# Reshaping a minibinder against an OsmC family protein

Our target is an OsmC family protein from Erysipelothrix sp. HDW6A: MELLQGEQGLELFHKEGNWVLKRNIGYSPVQLLVTSIGACGAYVYESILTKSNIEHRLDTVDISYKVDEDDKAKPLTEVAITFNIWVPEDKKAQVERSLRLVNEYCPVIQSLNPNIGIIKEVNFLEK

We start from this 63-residue minibinder: NSELIEEIRDAADKVFGIPYRLMQRLDEGEDSEENDEMRERLSALMSAIMDLEDIVDELEEEQ

Folding the sequences together gives this model.
């Protein structure tokens, strides 16, 4: 992978258009980190459900984060992930409990400082 | 008793990882009829572990 110095900031090359890695023009480095955590969590969550024969439809994933404002580097302290998902009514308990399984199988989450809080929730949608 | 239930849940979560990781290995290989049958058997194990956790929750609620 290669980052290119562009006129508006660093860019990640893509054949369909480079990603500008700067807040407001594109996404900042911290936003990309948080996005990768949420995406990895979502893919693992769906894998767990599919492999467990649980029918589901993931609609959206809400992601928010906190930083230590008292540290000049403003390091990430918490990421909150909400999976907006439809599942059969009789599977909701299994689906909610399986949130516990996500972090172990997510390489992005496992690569983080363990002091960073990963909060996961599910919000059940109507069919 | 709540400590025993949590130990059972922790063990169930760890055991879930075995068929899960074996399935990941099969998914990296070639598709075949034999591999599809193994995937179904591994999925049945994961489903059974999910069902076991339902039983554990029911026992805890009765306390």
């Amino acid at each position: 992978m290669e980052l290119l110095q562009g006129e508006q900031g660093l860019e990640l090359f893509h054949k369909e258009g480079n990603w500008v890695l700067k807040r407001n023009i594109g996404y900042s480095p911290v936003q990309l980190l948080v996005t990768s955590i949420g995406a990895c969590g979502a893919y693992v969550y769906e894998s767990i459900l599919t492999k467990s024969n649980i029918e589901h439809r993931l609609d959206t994933v809400d992601i928010s984060y906190k930083v230590d404002e008292d540290d000049k580097a403003k390091p990430l302290t918490e990421v909150a992930i909400t999976f907006n998902i439809w599942v059969p009514e009789d599977k909701k308990a299994q689906v909610e409990r399986s949130l516990r399984l996500v972090n172990e199988y997510c390489p992005v989450i496992q690569s983080l400082n363990p002091n960073i809080g990963i909060i996961k929730e599910v919000n059940f949608l109507e069919k | 008793n709540s400590e025993l239930i949590e130990e059972i849940r922790d063990a169930a979560d760890k055991v879930f990882g075995i068929p899960y990781r074996l399935m990941q290995r099969l998914d990296e290989g070639e598709d075949s009829e034999e591999n599809d049958e193994m995937r179904e058997r591994l999925s049945a194990l994961m489903s059974a572990i999910m069902d076991l956790e339902d039983i554990v929750d029911e026992l805890e609620e009765e306390q």

The site is mostly helical. On the target, Ile48, Leu101 and Tyr105 offer hydrophobic surface, bordered by polar Ser47, Ser52 and Gln94 and charged Lys51, Arg97, Arg100 and Glu104. The binder meets it with two helices.

Every structure and binding change here comes from a computer prediction rather than an experiment. Each mutant is built on, and compared with, the best design so far, which we call the incumbent.

## p.Glu53Gly

We begin with p.Glu53Gly in the binder's second helix, and the modelled interaction gets stronger. Glu53 lies against the target's Arg97 and forms a salt bridge with Arg100, whereas glycine only grazes Arg97. Losing a salt bridge doesn't explain a gain, though removing the side chain may relieve crowding. We keep Gly53.

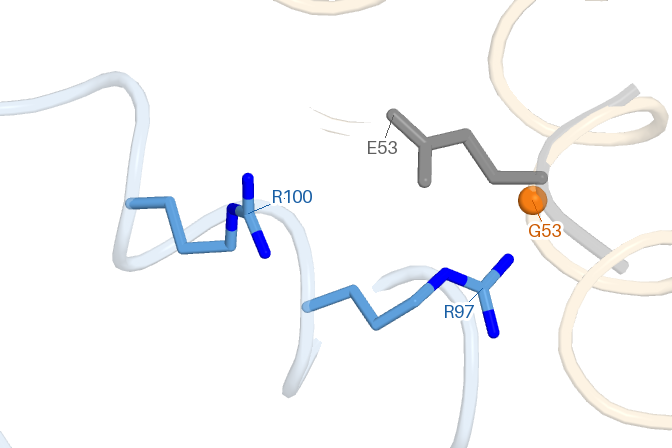
The p.Glu53Gly swap beside Arg97 and Arg100, with the old side chain gray, the new one orange and target residues blue. Here and below, any dashes link polar atoms that lie close in one sampled model; the text counts only contacts that most of the models share.

## p.Arg21Trp

In the first helix, p.Arg21Trp brings a predicted loss. Arg21 rests on the target's Tyr105 and pairs with Glu104. Tryptophan still meets Tyr105, as the binder's Phe16 now does, but cannot form the salt bridge. Charge seems more useful here than an extra aromatic ring.

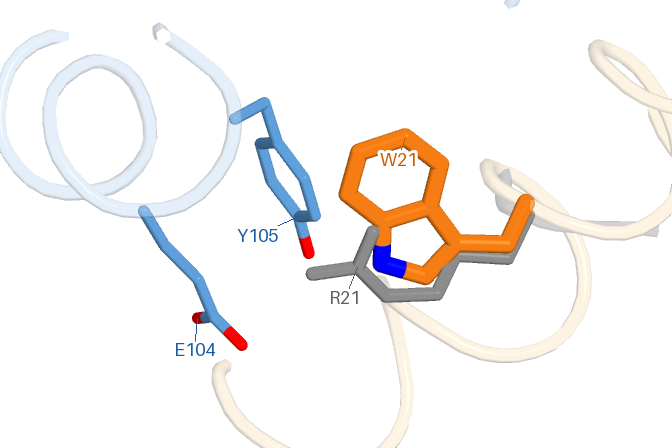
The p.Arg21Trp swap with the target's Glu104 and Tyr105.

## p.Asp13Tyr

With p.Asp13Tyr, the mutant scores below the incumbent. Asp13, in the first helix, touches the target's Leu101 and forms a salt bridge with Arg100. Tyrosine leans against both but is neutral, so the missing charge pair is the likely cost.

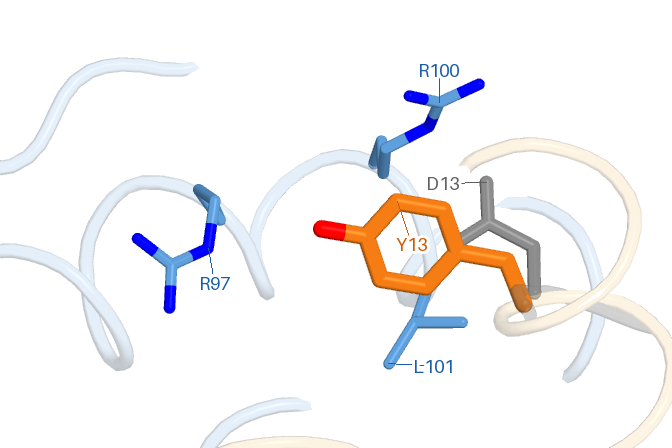
The p.Asp13Tyr swap with the target's Arg97, Arg100 and Leu101.

## p.Asp13Ser + p.Tyr20Phe

Together, p.Asp13Ser + p.Tyr20Phe make the modelled interaction much weaker. Ser13 gives up the salt bridge and hardly reaches the target's Arg100 or Leu101. Phe20 retains tyrosine's contacts with the target's Ser47, Ile48, Lys51 and Tyr105, but lacks the hydroxyl that hydrogen-bonds to Ser47. Both losses may matter, and we cannot divide the blame.

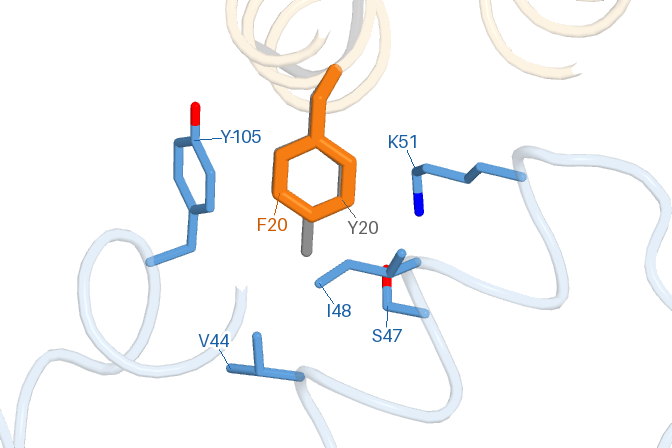
The p.Tyr20Phe swap among the target's Val44, Ser47, Ile48, Lys51 and Tyr105.

## p.Met23Ser

Further along the first helix, p.Met23Ser gives a predicted gain. Methionine simply lies against the target's Lys51, while serine keeps that contact and adds a hydrogen bond. The binder's Arg21 also gains a hydrogen bond to Tyr105. A small hydroxyl plausibly suits lysine's charged tip better than a greasy chain does. Ser23 joins Gly53 in the incumbent.

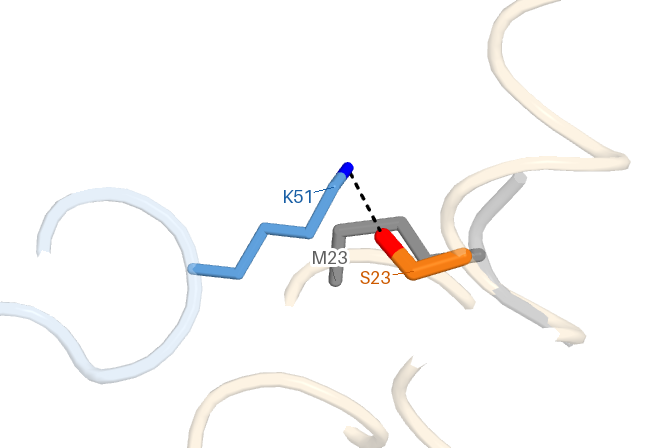
The p.Met23Ser swap beside the target's Lys51.

## p.Val15Leu

For p.Val15Leu, the modelled interaction gets weaker. Neither side chain at this first-helix position holds a lasting contact with the target. Elsewhere, the binder's Arg9 settles against the target's Arg100 and near Arg97. Repulsion between those positive charges could contribute, but the link to the swap is unclear.

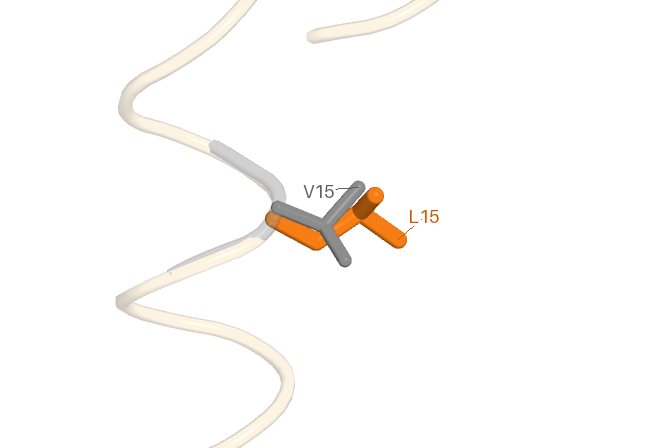
The p.Val15Leu swap, with no target residue close enough to draw.

## p.Glu7Ala + p.Gln24Val

The pair p.Glu7Ala + p.Gln24Val scores far below the incumbent. Both sit in the first helix, where Glu7 has no regular target partner and Gln24 only brushes the target's Lys51. The mutant cannot be placed reliably on the target, so we have no new contacts to read.

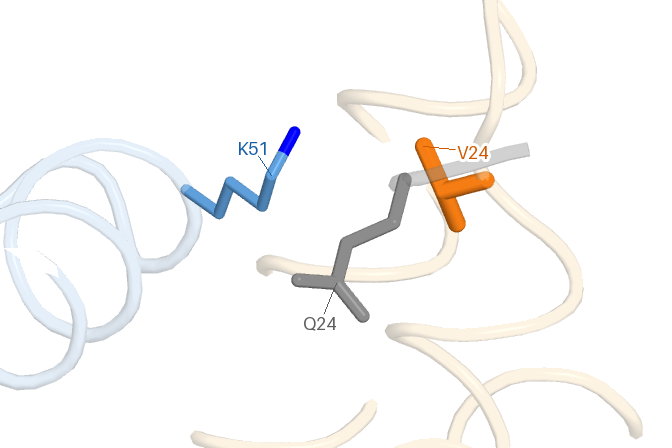
The p.Gln24Val swap near the target's Lys51, with the mutant laid onto the incumbent's pose.

## p.Gln24Val

Alone, p.Gln24Val produces a large predicted loss. The binding position is again uncertain, so this swap suffices without the change at position 7. Glutamine's faint contact with the target's Lys51 hardly explains it. Valine branches close to the backbone and is less comfortable in helices, so it may disturb this stretch of the binder.

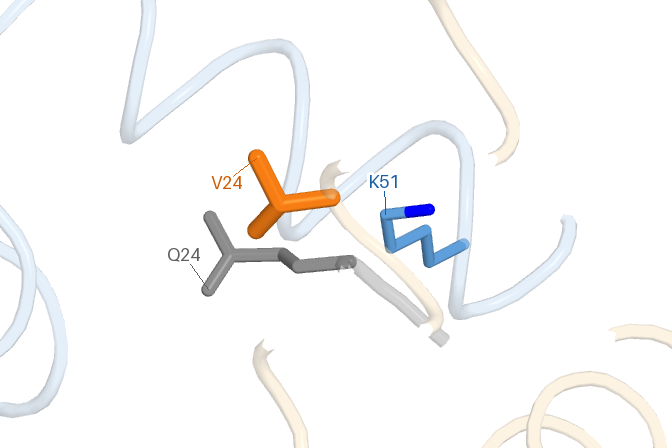
The lone p.Gln24Val swap, laid onto the incumbent's pose beside the target's Lys51.

## p.Pro19Ala

With p.Pro19Ala, predicted binding is about unchanged. Neither residue engages the target from this spot in the first helix. The binder's Ser47 loses hydrogen bonds to the target's Asn53 and Ser52 backbone, suggesting these are dispensable, and its Arg9 approaches Arg100. Alanine usually suits helices better, but Pro19 stays.

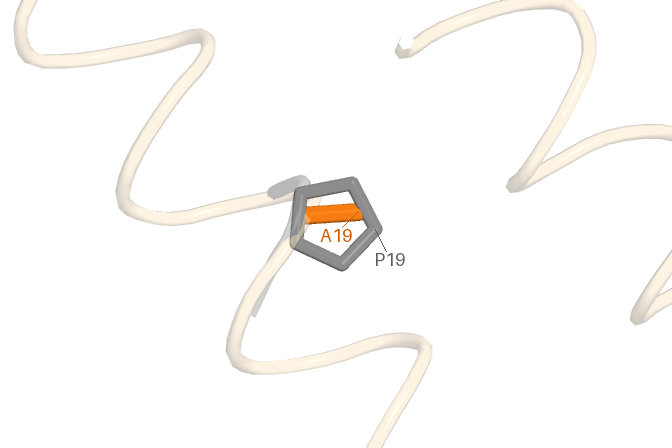
The p.Pro19Ala swap, with no target residue within drawing range.

## p.Leu45Ile + p.Ile55Leu

In the second helix, p.Leu45Ile + p.Ile55Leu scores about level with the incumbent. These swaps exchange similar hydrophobic side chains, and neither position steadily contacts the target before or after. The binder's Arg21 loses its hydrogen bond to Tyr105 without evident cost. Neither swap is kept.

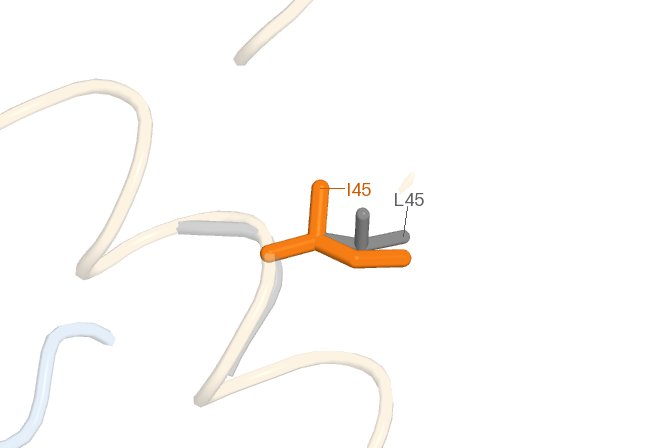
The p.Leu45Ile swap, with no target residue nearby to show.

## p.Met50Asn

A predicted loss follows p.Met50Asn. From the second helix, Met50 touches the target's Ser52, Gln94 and Ser98, with a backbone hydrogen bond to Arg97. Asparagine keeps that bond and the Gln94 contact, and hydrogen-bonds to Ser52, but loses Ser98. The binder's Ser47 also releases Asn53, and its Arg9 nears Arg97. Methionine's longer, nonpolar chain probably fills this space better.

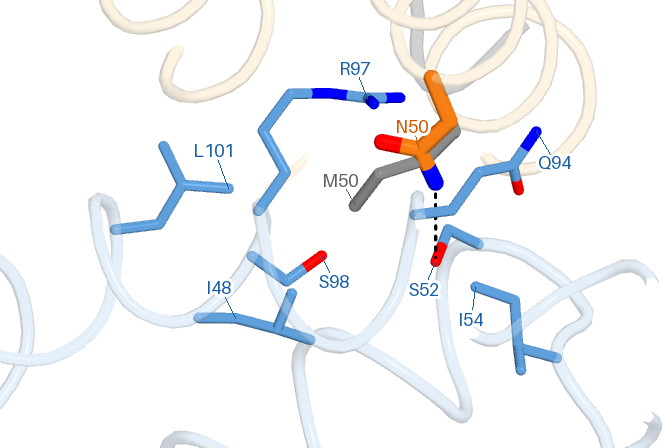
The p.Met50Asn swap among the target's Ile48, Ser52, Ile54, Gln94, Arg97, Ser98 and Leu101.

## p.Glu6Asp

The swap p.Glu6Asp leaves the modelled interaction much as it was. Glu6, early in the first helix, forms a salt bridge with the target's Arg100, which the shorter aspartate loses. The binder's Asp10 loses its bridge too, and Arg21 its hydrogen bond to Tyr105. Perhaps Asp13 is partner enough for Arg100. The incumbent stands.

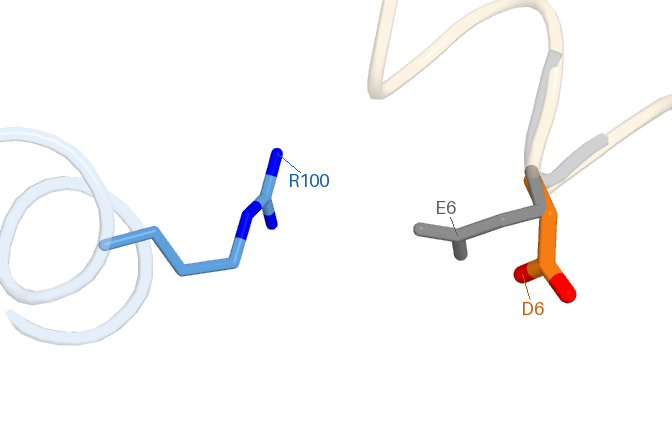
The p.Glu6Asp swap with the target's Arg100.

## p.Ile8Leu + p.Gln24Val

Combining p.Ile8Leu + p.Gln24Val makes the modelled interaction far weaker. Ile8, in the first helix, has no lasting target contact, Gln24 just skims Lys51, and the mutant finds no dependable placement. Since Val24 does this alone, we learn little about Leu8 beyond its offering no rescue.

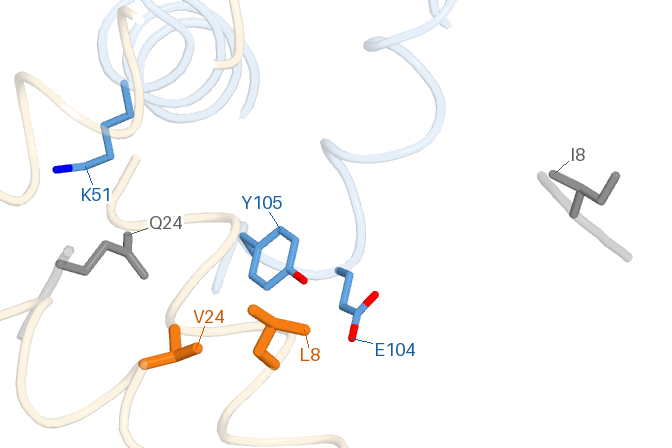
The p.Ile8Leu + p.Gln24Val mutant laid onto the incumbent's pose, with the target's Lys51, Glu104 and Tyr105.

## p.Asp36Arg + p.Leu45Ile

With p.Asp36Arg + p.Leu45Ile, the mutant scores above the incumbent. Neither second-helix position holds a target contact before or after, and the binder's Arg21 loses its hydrogen bond to Tyr105, so contacts don't explain the gain. Ile45 appeared earlier in a neutral pair, which hints at the charge reversal, but neither swap is tested alone. We carry both forward.

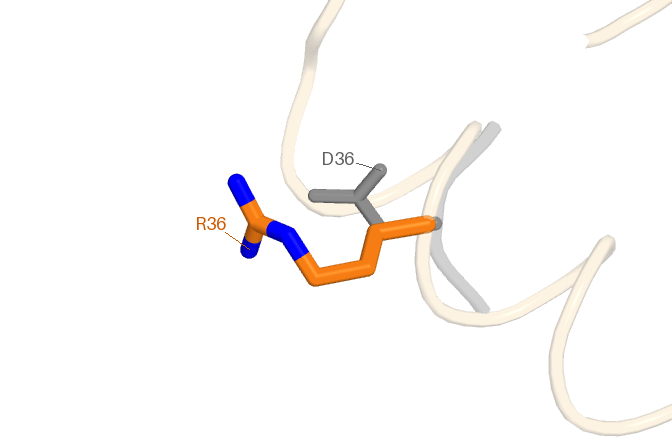
The p.Asp36Arg swap, with no target residue close enough to appear.

## p.Gln24Val

On the updated incumbent, p.Gln24Val gives a large predicted loss. Glutamine again makes only glancing contact with the target's Lys51, and with valine the binder's placement becomes unreliable. Arg36 and Ile45 do not remove this sensitivity.

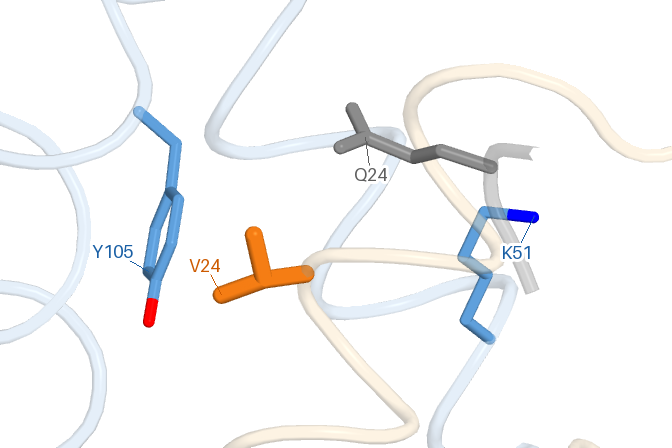
The p.Gln24Val swap laid onto the updated incumbent's pose, near the target's Lys51 and Tyr105.

## p.Phe16Trp + p.Ser43Asp

The mutant p.Phe16Trp + p.Ser43Asp scores far below the incumbent. In the first helix, Trp16 retains phenylalanine's contacts with the target's Ile48 and Leu101 and adds a hydrogen bond to Ser52. In the second, Asp43 touches Lys51 but loses serine's hydrogen bond to its backbone. The binder's Met46 also leaves Ser52, and its Arg9 nears Arg97. The bulkier ring, the lost bond or both could be responsible.

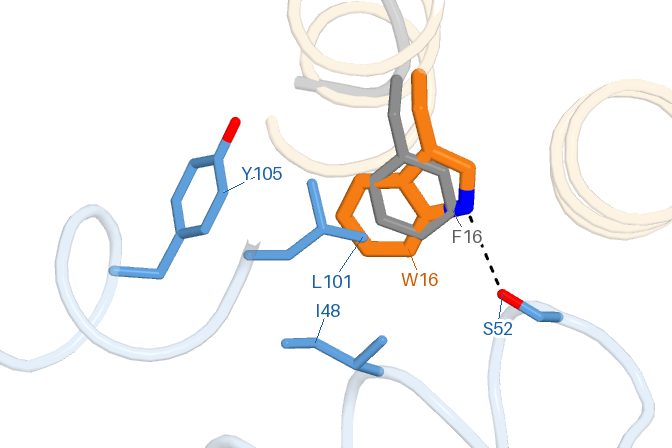
The p.Phe16Trp swap with the target's Ile48, Ser52, Leu101 and Tyr105.

## p.Phe16Met

With p.Phe16Met, the modelled interaction gets weaker. Phenylalanine spans the target's Ile48 and Leu101, while methionine holds only Leu101. The binder's Met50 picks up the target's Ile54 and its Arg21 regains the hydrogen bond to Tyr105, without making up the difference. The phenyl ring appears to fit this hydrophobic patch better.

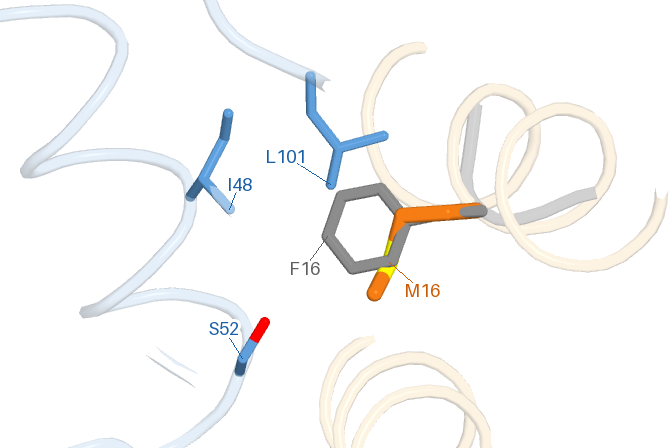
The p.Phe16Met swap with the target's Ile48, Ser52 and Leu101.

## What this target wants

The best design carries p.Met23Ser + p.Asp36Arg + p.Leu45Ile + p.Glu53Gly, and it scores far above the start, with a confidently predicted interface: NSELIEEIRDAADKVFGIPYRLSQRLDEGEDSEENREMRERLSAIMSAIMDLGDIVDELEEEQ

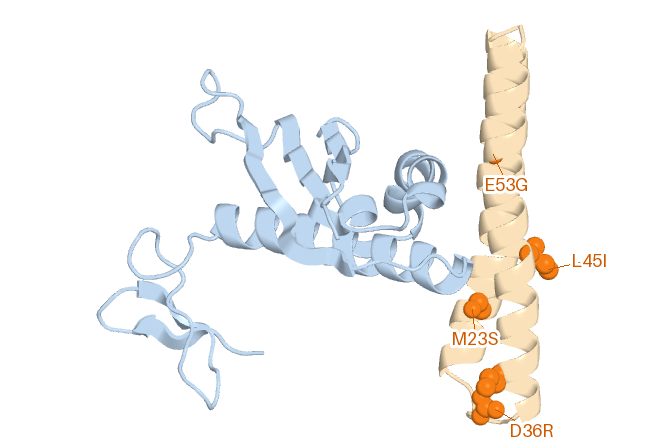
The final complex, with the target pale blue, the binder pale orange and the side chains that differ from the start as orange spheres.

The predictions favor a hydrophobic center on the binder, with Phe16 spanning the target's Ile48 and Leu101, Tyr20 lying against Ile48, Lys51 and Tyr105, and a long nonpolar Met50 reaching Ser52, Gln94 and Ser98. Around it, they favor matched charges, with an acid at binder position 13 for Arg100 and arginine at 21 for Glu104. The binder's Asp10, Asp27, Asp54 and Asp57 supply further salt bridges, though no swap tests them.

They also favor small residues, with serine at binder position 23 for Lys51 and glycine at 53 beside Arg97. The hydrogen bonds from the binder's Tyr20 and Ser43 look worth preserving, although each is removed only alongside another swap. Arg36 and Ile45 are favored as a pair, for unclear reasons.

The predictions argue against trading the charges at binder positions 13 and 21 for aromatic rings, and against methionine at 16, asparagine at 50 or leucine at 15. Most consistently they disfavor valine at 24, so even a position that scarcely meets the target deserves care.